The target was a RidA family protein: MNADDPLASEAVDADGIAAPFGAYSQAVIAPSGRRLMVFSGRLGVAADGSCPQGVRAQAELILRDIDLLLRAAGGDRSDVLRLSAFVTERAHMGDYMKARDAWVSDLDPLPASTLMIVSGFTRPEFLVEIEALAALR

The starting minibinder was: MKLTLLKTTVVKLDEDNKEYPDYGHYFDDIYEDEKGNLYEVKTFYAKGGDDSIEPKKIVKKLN

Predicted structure:
């Protein structure tokens, strides 16, 4: 599906506003009739309770979990409207963005994005949390 | 080519492992393409979470 397909999500931009800082859309409109899929925020913890070291590894694990949740609901990454991410340090933003950029690289439109620094999570080894919002067929 | 993730497993490497001495763990992923081909993708991450060392990927077609 592409931006001219009435069944595809639509990226929205506007003249006179600042360009995106990275691989995201300014806004995204879901097509009519889609089912909203709202994700809990996810932390970089494996099924056995272990936490991979590093923000990039944690982000990539979370994005794998999001892939698995989408598949369980009959969707895929192209259904994602927005990724919201929270990291514990400014120095983590670049490595998070590497994980996000790879994950969204083939999507059209690119999901909308929130990325901010928070003071921490429930366990000190957690460096990033990501939540998604999707519109399923 | 579209790949769908079917399963992901986190595997911790022993501290003294000799095969991948700079890496601490890997994701062992199973992907499927549109034609039903299966791929195992192992993605290795540096010890201590050192994000300056690029992950290493090993891809193996299973079928």

Every structure and outcome here was computed rather than measured, so treat the effects on binding as plausible estimates.

## Mutant 1: p.Val10Tyr

Given p.Val10Tyr, binding was expected to improve, and this mutant became the incumbent. On the binder's first strand, Val10 had rested against target Ala46 and Leu61. Tyrosine kept Ala46, left Leu61 and reached Ser50 and Pro52. Aromatic rings often sit well against proline, so better coverage of this target loop probably helped.

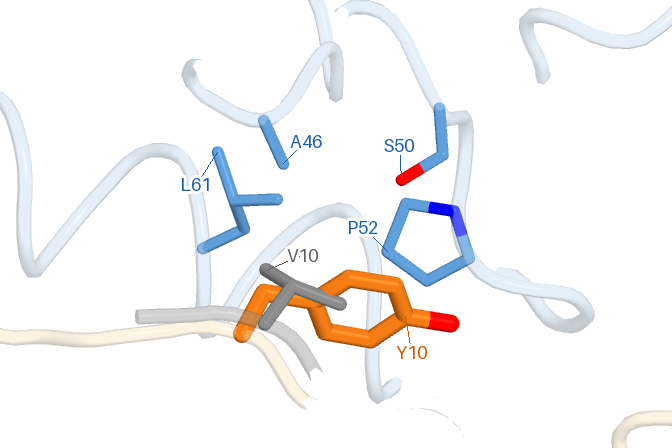
Close-up of p.Val10Tyr, with the old side chain gray, the new one orange, and target Ala46, Ser50, Pro52 and Leu61 blue. Here and below, any dashes link polar atoms that lie close in one sampled model; the description keeps to bonds found in a majority of the models.

## Mutant 2: p.Glu54Ser

Following p.Glu54Ser, the target was predicted to be bound less well than by the incumbent. Glu54, in a binder loop, had only grazed target Lys98, and serine found no lasting partner. Binder Asp51 also left target Asp95, while binder His25 picked up target Ala57. Losing a loose attraction to the lysine may have mattered.

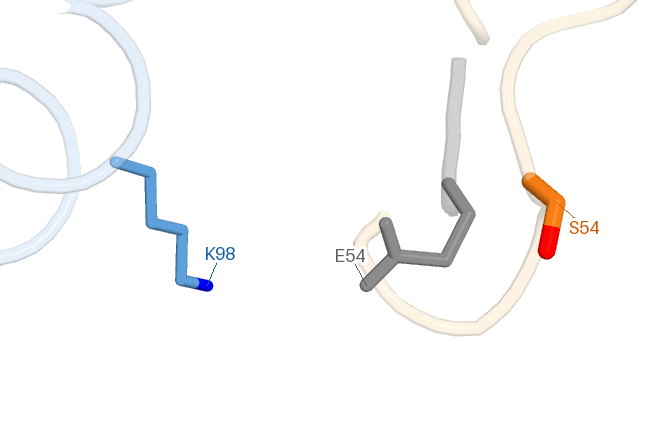
Binder p.Glu54Ser with target Lys98.

## Mutant 3: p.Asp51Tyr

Compared with the incumbent, p.Asp51Tyr in the binder produced far looser predicted binding. This loop aspartate had lain against target Asp95 despite their shared negative charge. Tyrosine removed that pairing, but the mutant could not be placed reliably, leaving no contacts to explain the drop.

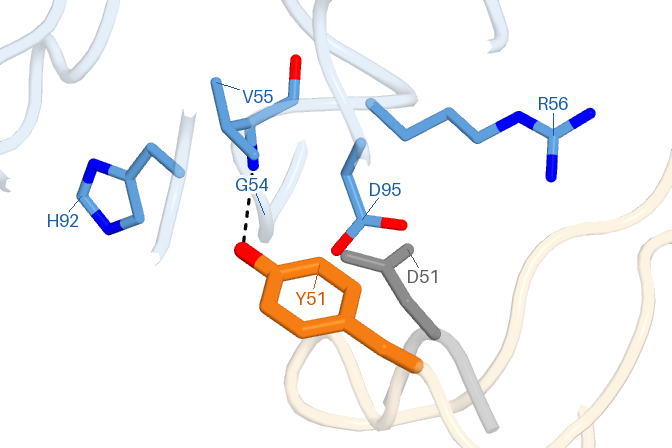
Binder p.Asp51Tyr with target Gly54, Val55, Arg56, His92 and Asp95.

## Mutant 4: p.Leu5Gln

The takeaway for p.Leu5Gln was that modelled binding deteriorated sharply. On the binder's first strand, Leu5 had nestled against Arg64, Asp67 and Leu68 of a target helix. With glutamine, no trustworthy arrangement emerged. A polar amide presumably made a poor partner for the target's leucine and the hydrocarbon stem of its arginine.

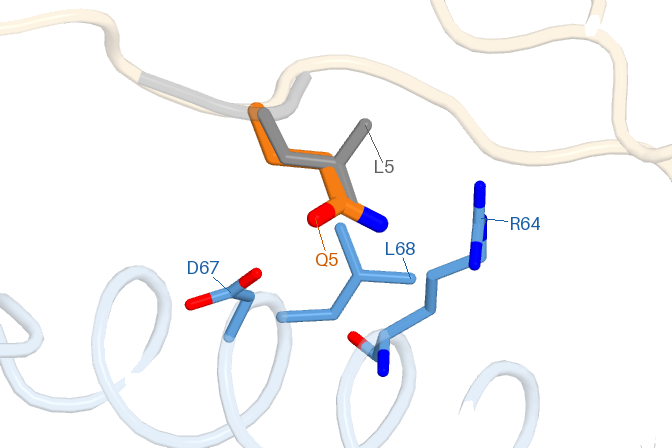
Binder p.Leu5Gln laid onto the incumbent's pose, with target Arg64, Asp67 and Leu68.

## Mutant 5: p.Phe27Tyr

For this binder, p.Phe27Tyr was predicted to hinder binding severely. Phe27, on the second strand, had covered target Glu60, Leu61 and Arg64. Adding just a hydroxyl left the binding mode uncertain. Perhaps there was no room for it, or it would have been buried without a hydrogen-bond partner.

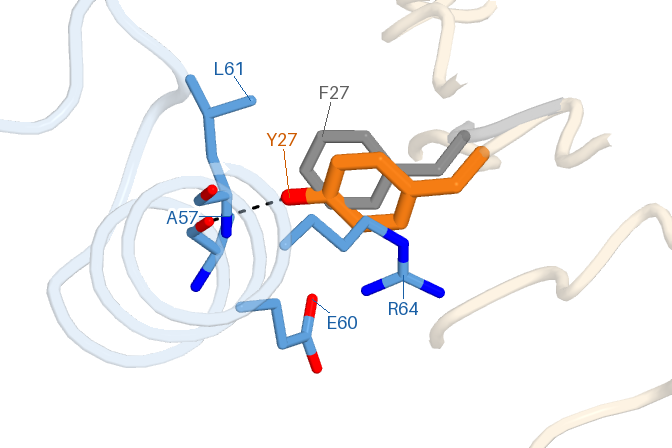
Binder p.Phe27Tyr with target Ala57, Glu60, Leu61 and Arg64.

## Mutant 6: p.Tyr10Trp

Computationally, the binder carrying p.Tyr10Trp bound less favorably than the incumbent. Tryptophan retained target Ala46 and Pro52 but lost Ser50. Binder His25, Tyr45 and Gly48 also lost contacts with target Pro52, Ala57 and Gln53, respectively, although binder Asp51 gained a salt bridge to target Lys98. The larger ring may have nudged the binder off the target loop.

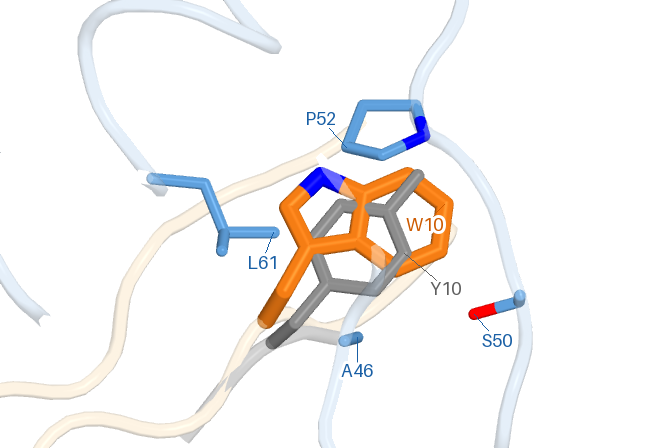
Binder p.Tyr10Trp with target Ala46, Ser50, Pro52 and Leu61.

## Mutant 7: p.Leu5Ile

With p.Leu5Ile, the expectation was diminished binding. Isoleucine touched target Arg64, Asp67 and Leu68 just as leucine had, so the contacts alone did not explain the loss. Branching closer to the backbone may have made it a poorer fit, even with similar hydrophobicity.

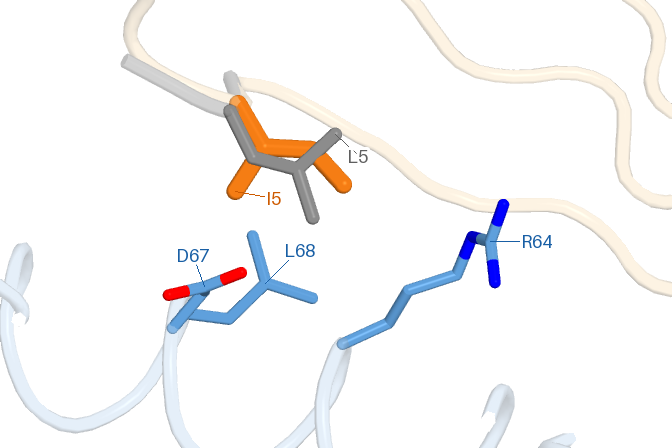
Binder p.Leu5Ile with target Arg64, Asp67 and Leu68.

## Mutant 8: p.Leu5Met

After p.Leu5Met, the target was predicted to be held far more weakly than by the incumbent. Methionine preserved leucine's partners, but binder Tyr45, Gly48 and Asp51 lost contacts with target Ala57, Gln53 and Asp95, respectively, while binder His25 gained Ala57. The longer, more flexible chain may have changed how the whole binder sat.

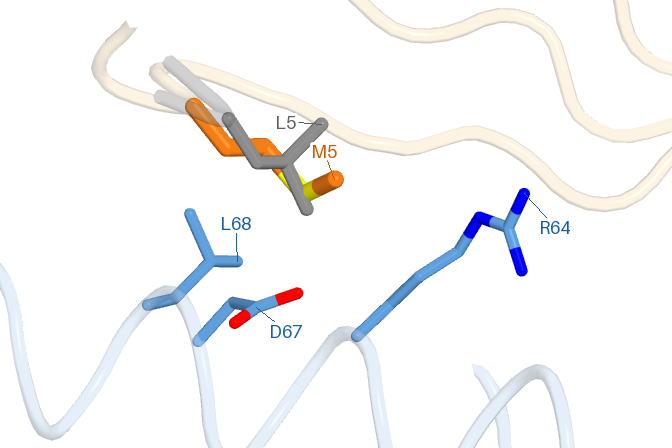
Binder p.Leu5Met with target Arg64, Asp67 and Leu68.

## Mutant 9: p.Phe27Asn

Putting p.Phe27Asn in the binder produced modelled binding roughly equivalent to the incumbent's, and it was not kept. Asparagine gave up target Glu60 and Leu61 and touched only Arg64, which gained a hydrogen bond from binder Tyr45. That bond may have offset the lost packing. Apparently this position did not require a ring.

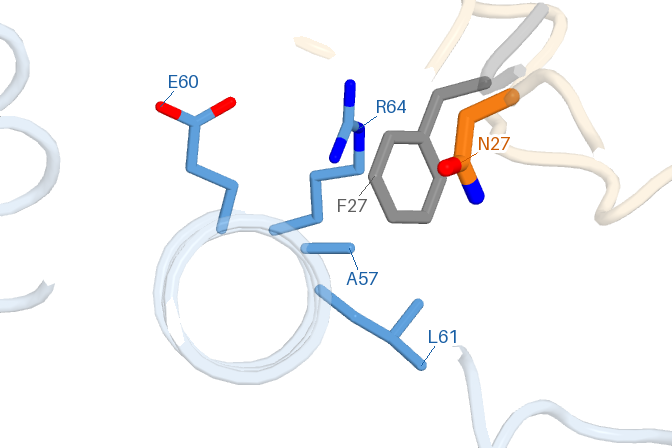
Binder p.Phe27Asn with target Ala57, Glu60, Leu61 and Arg64.

## Mutant 10: p.Asp51Gln

The upshot of p.Asp51Gln was that predicted binding deteriorated. Glutamine stayed against target Asp95 and replaced the like-charge pairing with a hydrogen bond. On paper that was better chemistry, so the contacts did not account for the result.

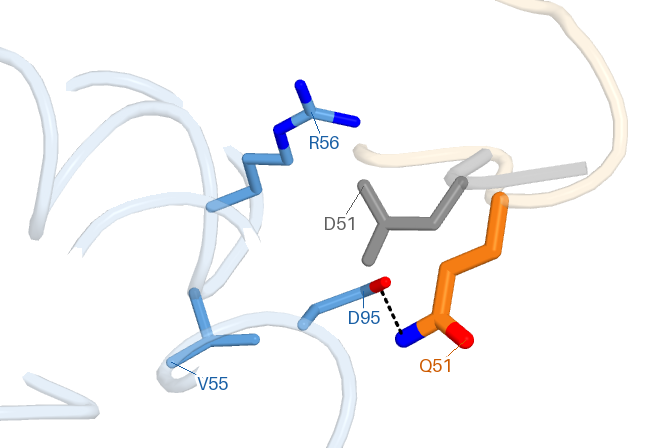
Binder p.Asp51Gln with target Val55, Arg56 and Asp95.

## Mutant 11: p.Phe27Leu

In this binder, p.Phe27Leu helped computed binding and joined Tyr10 in the new incumbent. Leucine maintained the ring's contacts with target Glu60, Leu61 and Arg64, and binder His25 gained a hydrogen bond to the backbone of target Gln53. A smaller hydrophobic side chain plausibly let the strand settle while preserving the packing that asparagine had sacrificed.

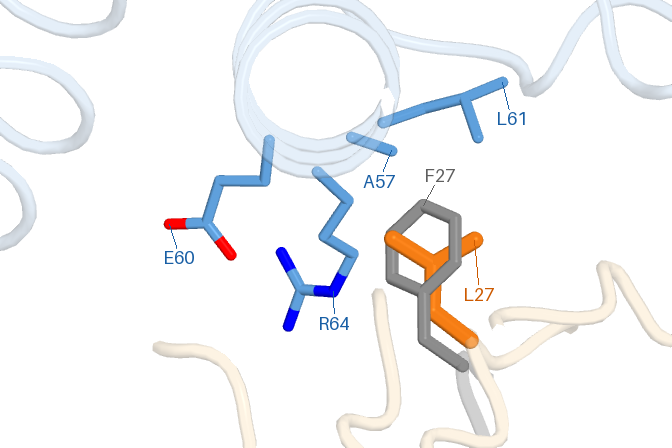
Binder p.Phe27Leu with target Ala57, Glu60, Leu61 and Arg64.

## Mutant 12: p.Leu5Tyr

In the calculations, the binder carrying p.Leu5Tyr bound far less favorably than the incumbent. Where leucine had fitted against target Arg64, Asp67 and Leu68, tyrosine yielded no dependable complex. Its ring was probably too bulky for a spot that had already seemed sensitive to shape.

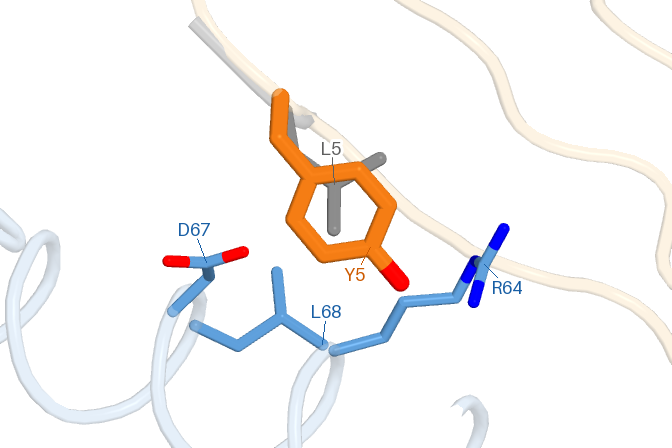
Binder p.Leu5Tyr with target Arg64, Asp67 and Leu68.

## Mutant 13: p.Tyr45Arg

Given p.Tyr45Arg, binding was expected to be greatly diminished. On the binder's third strand, Tyr45 had lain across target Arg56, Ala57 and Glu60, hydrogen-bonding to the glutamate. Arginine formed a salt bridge with Glu60, but lost Ala57 and brought positive charge beside Arg56. Binder His25 also lost its packing with target Pro52 and its bond to Gln53, and binder Glu54 lost a salt bridge to target Lys98. Repulsion and poorer packing likely outweighed the new ion pair.

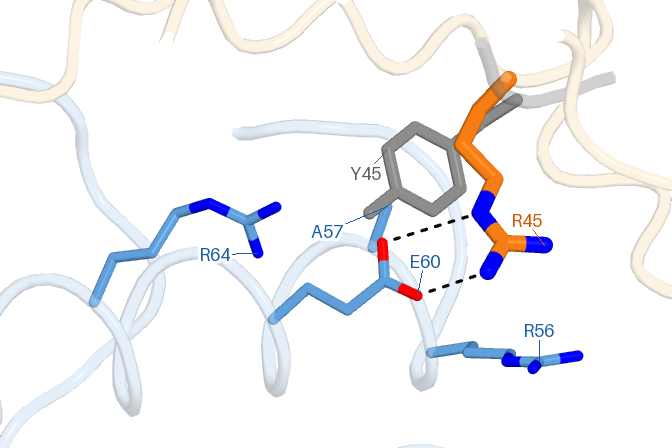
Binder p.Tyr45Arg with target Arg56, Ala57, Glu60 and Arg64.

## Mutant 14: p.Leu6Trp

Following p.Leu6Trp, the target was predicted to be bound about as well as by the incumbent, which stayed. Both side chains leaned on target Arg71 from the binder's first strand. The extra bulk found no new partner, and some contacts elsewhere slipped without evident cost, including binder His25's bond to target Gln53.

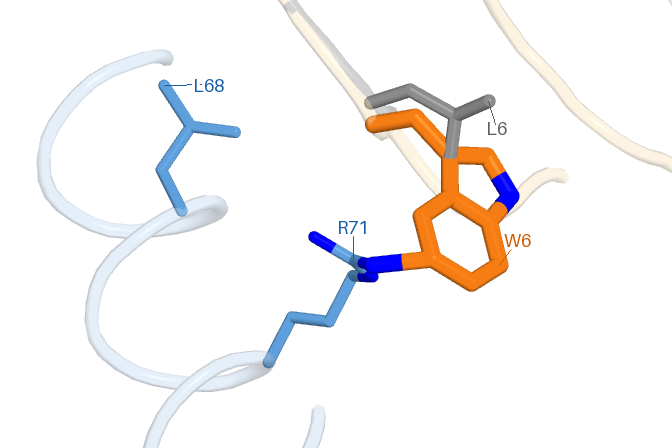
Binder p.Leu6Trp with target Leu68 and Arg71.

## Mutant 15: p.Leu5Asn

Relative to the incumbent, p.Leu5Asn produced much looser modelled binding. Asparagine touched only target Asp67, abandoning Arg64 and Leu68. It was probably too polar, and differently shaped, to replace leucine's nonpolar packing against the helix.

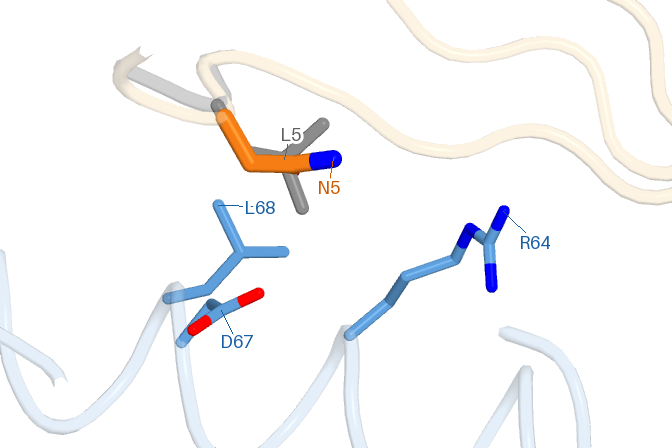
Binder p.Leu5Asn with target Arg64, Asp67 and Leu68.

## Mutant 16: p.Asp29Asn

The takeaway for p.Asp29Asn was a steep decline in predicted binding. Asp29, on the binder's second strand, had touched target Arg64 and formed a salt bridge with it. Asparagine was nearly the same size but neutral, and no convincing placement emerged, suggesting that the charge itself mattered.

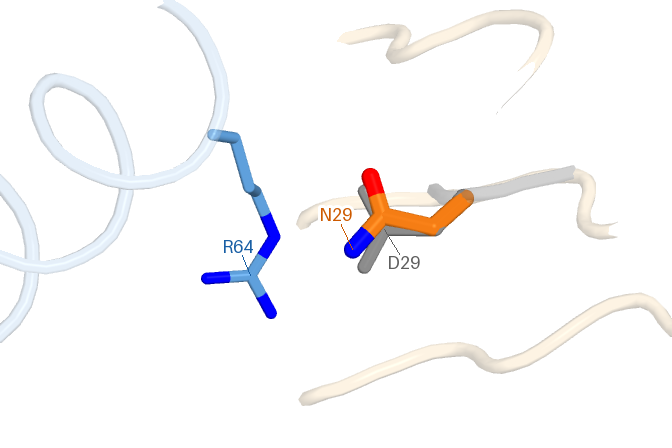
Binder p.Asp29Asn laid onto the incumbent's pose, with target Arg64.

## Mutant 17: p.Tyr45Lys

For this binder, p.Tyr45Lys badly hindered computed binding. Tyrosine had spanned target Arg56, Ala57 and Glu60, whereas the lysine mutant could not be positioned with any certainty. As with arginine, trading the ring for a positive charge near target Arg56 was a plausible cause.

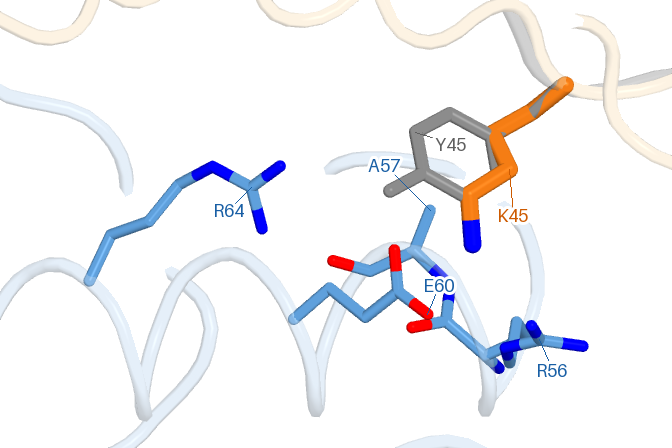
Binder p.Tyr45Lys laid onto the incumbent's pose, with target Arg56, Ala57, Glu60 and Arg64.

## Mutant 18: p.Leu6Met

Computationally, the binder with p.Leu6Met compared unfavorably with the incumbent. Methionine still met target Arg71, but the salt bridge between binder Glu54 and target Lys98 disappeared. That loss may have contributed, though the local contacts offered no explanation.

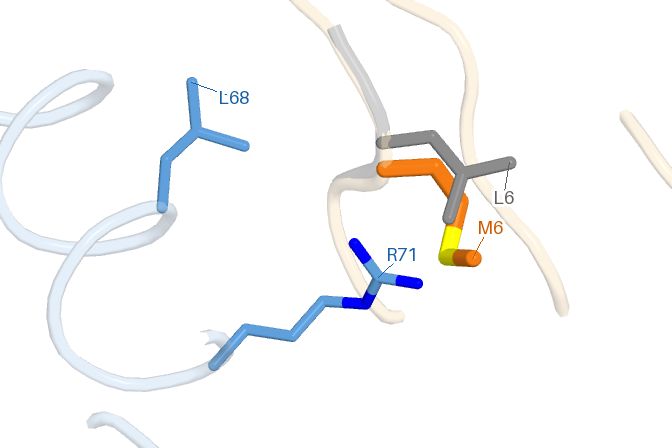
Binder p.Leu6Met with target Leu68 and Arg71.

## Mutant 19: p.His25Gln

Given p.His25Gln, improved binding was expected, and this mutant became the incumbent. On the binder's second strand, histidine had touched target Pro52 and Gln53 and hydrogen-bonded to the latter's backbone. Glutamine let go of Pro52 but kept both interactions with Gln53. With no new partner to explain the gain, one guess was that the flexible amide made the bond with better geometry.

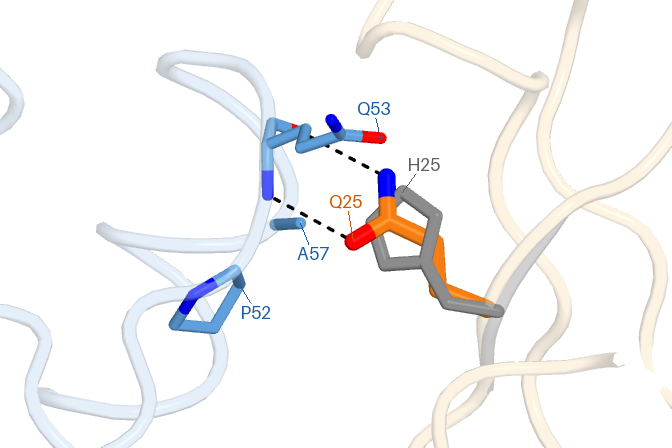
Binder p.His25Gln with target Pro52, Gln53 and Ala57.

## The resulting design

The best design combined p.Val10Tyr, p.Phe27Leu and p.His25Gln. It was predicted to bind far better than the starting minibinder, with a confidently modelled interface.

Its sequence was: MKLTLLKTTYVKLDEDNKEYPDYGQYLDDIYEDEKGNLYEVKTFYAKGGDDSIEPKKIVKKLN

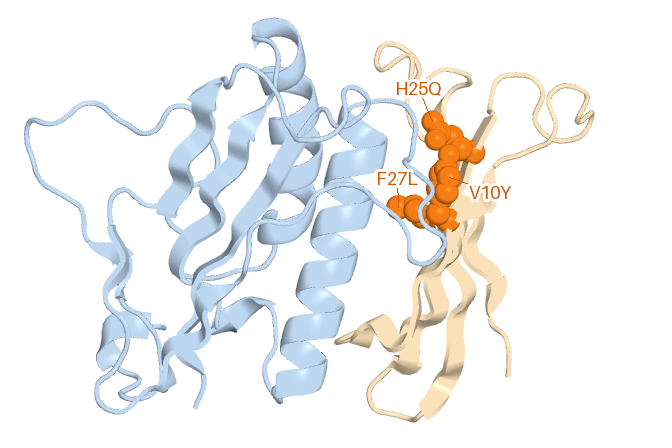
The final complex, with the target pale blue, the binder pale orange, and side chains that differ from the start as orange spheres.

The predictions favored a binder whose strands lay against the target helix around Arg64. They called for a negative charge at binder position 29 to pair with that arginine, and leucines at positions 5 and 27 to pack beside it. Position 5 was especially demanding, since polar, aromatic and even similar hydrophobic replacements all fared worse. Position 27 tolerated phenylalanine or asparagine, but not tyrosine.

Along the target loop from Ala46 to Gln53, the models preferred tyrosine at binder position 10 over smaller valine or larger tryptophan, and glutamine at position 25 for a hydrogen bond to the target backbone. At binder position 45 they favored tyrosine, which supplied both packing and a bond to target Glu60, and strongly disfavored positive side chains. Binder position 6 accepted leucine or tryptophan more readily than methionine. Finally, the predictions favored leaving the binder's acidic loop residues Asp51 and Glu54 in place, even though one looked repulsive and the other nearly idle.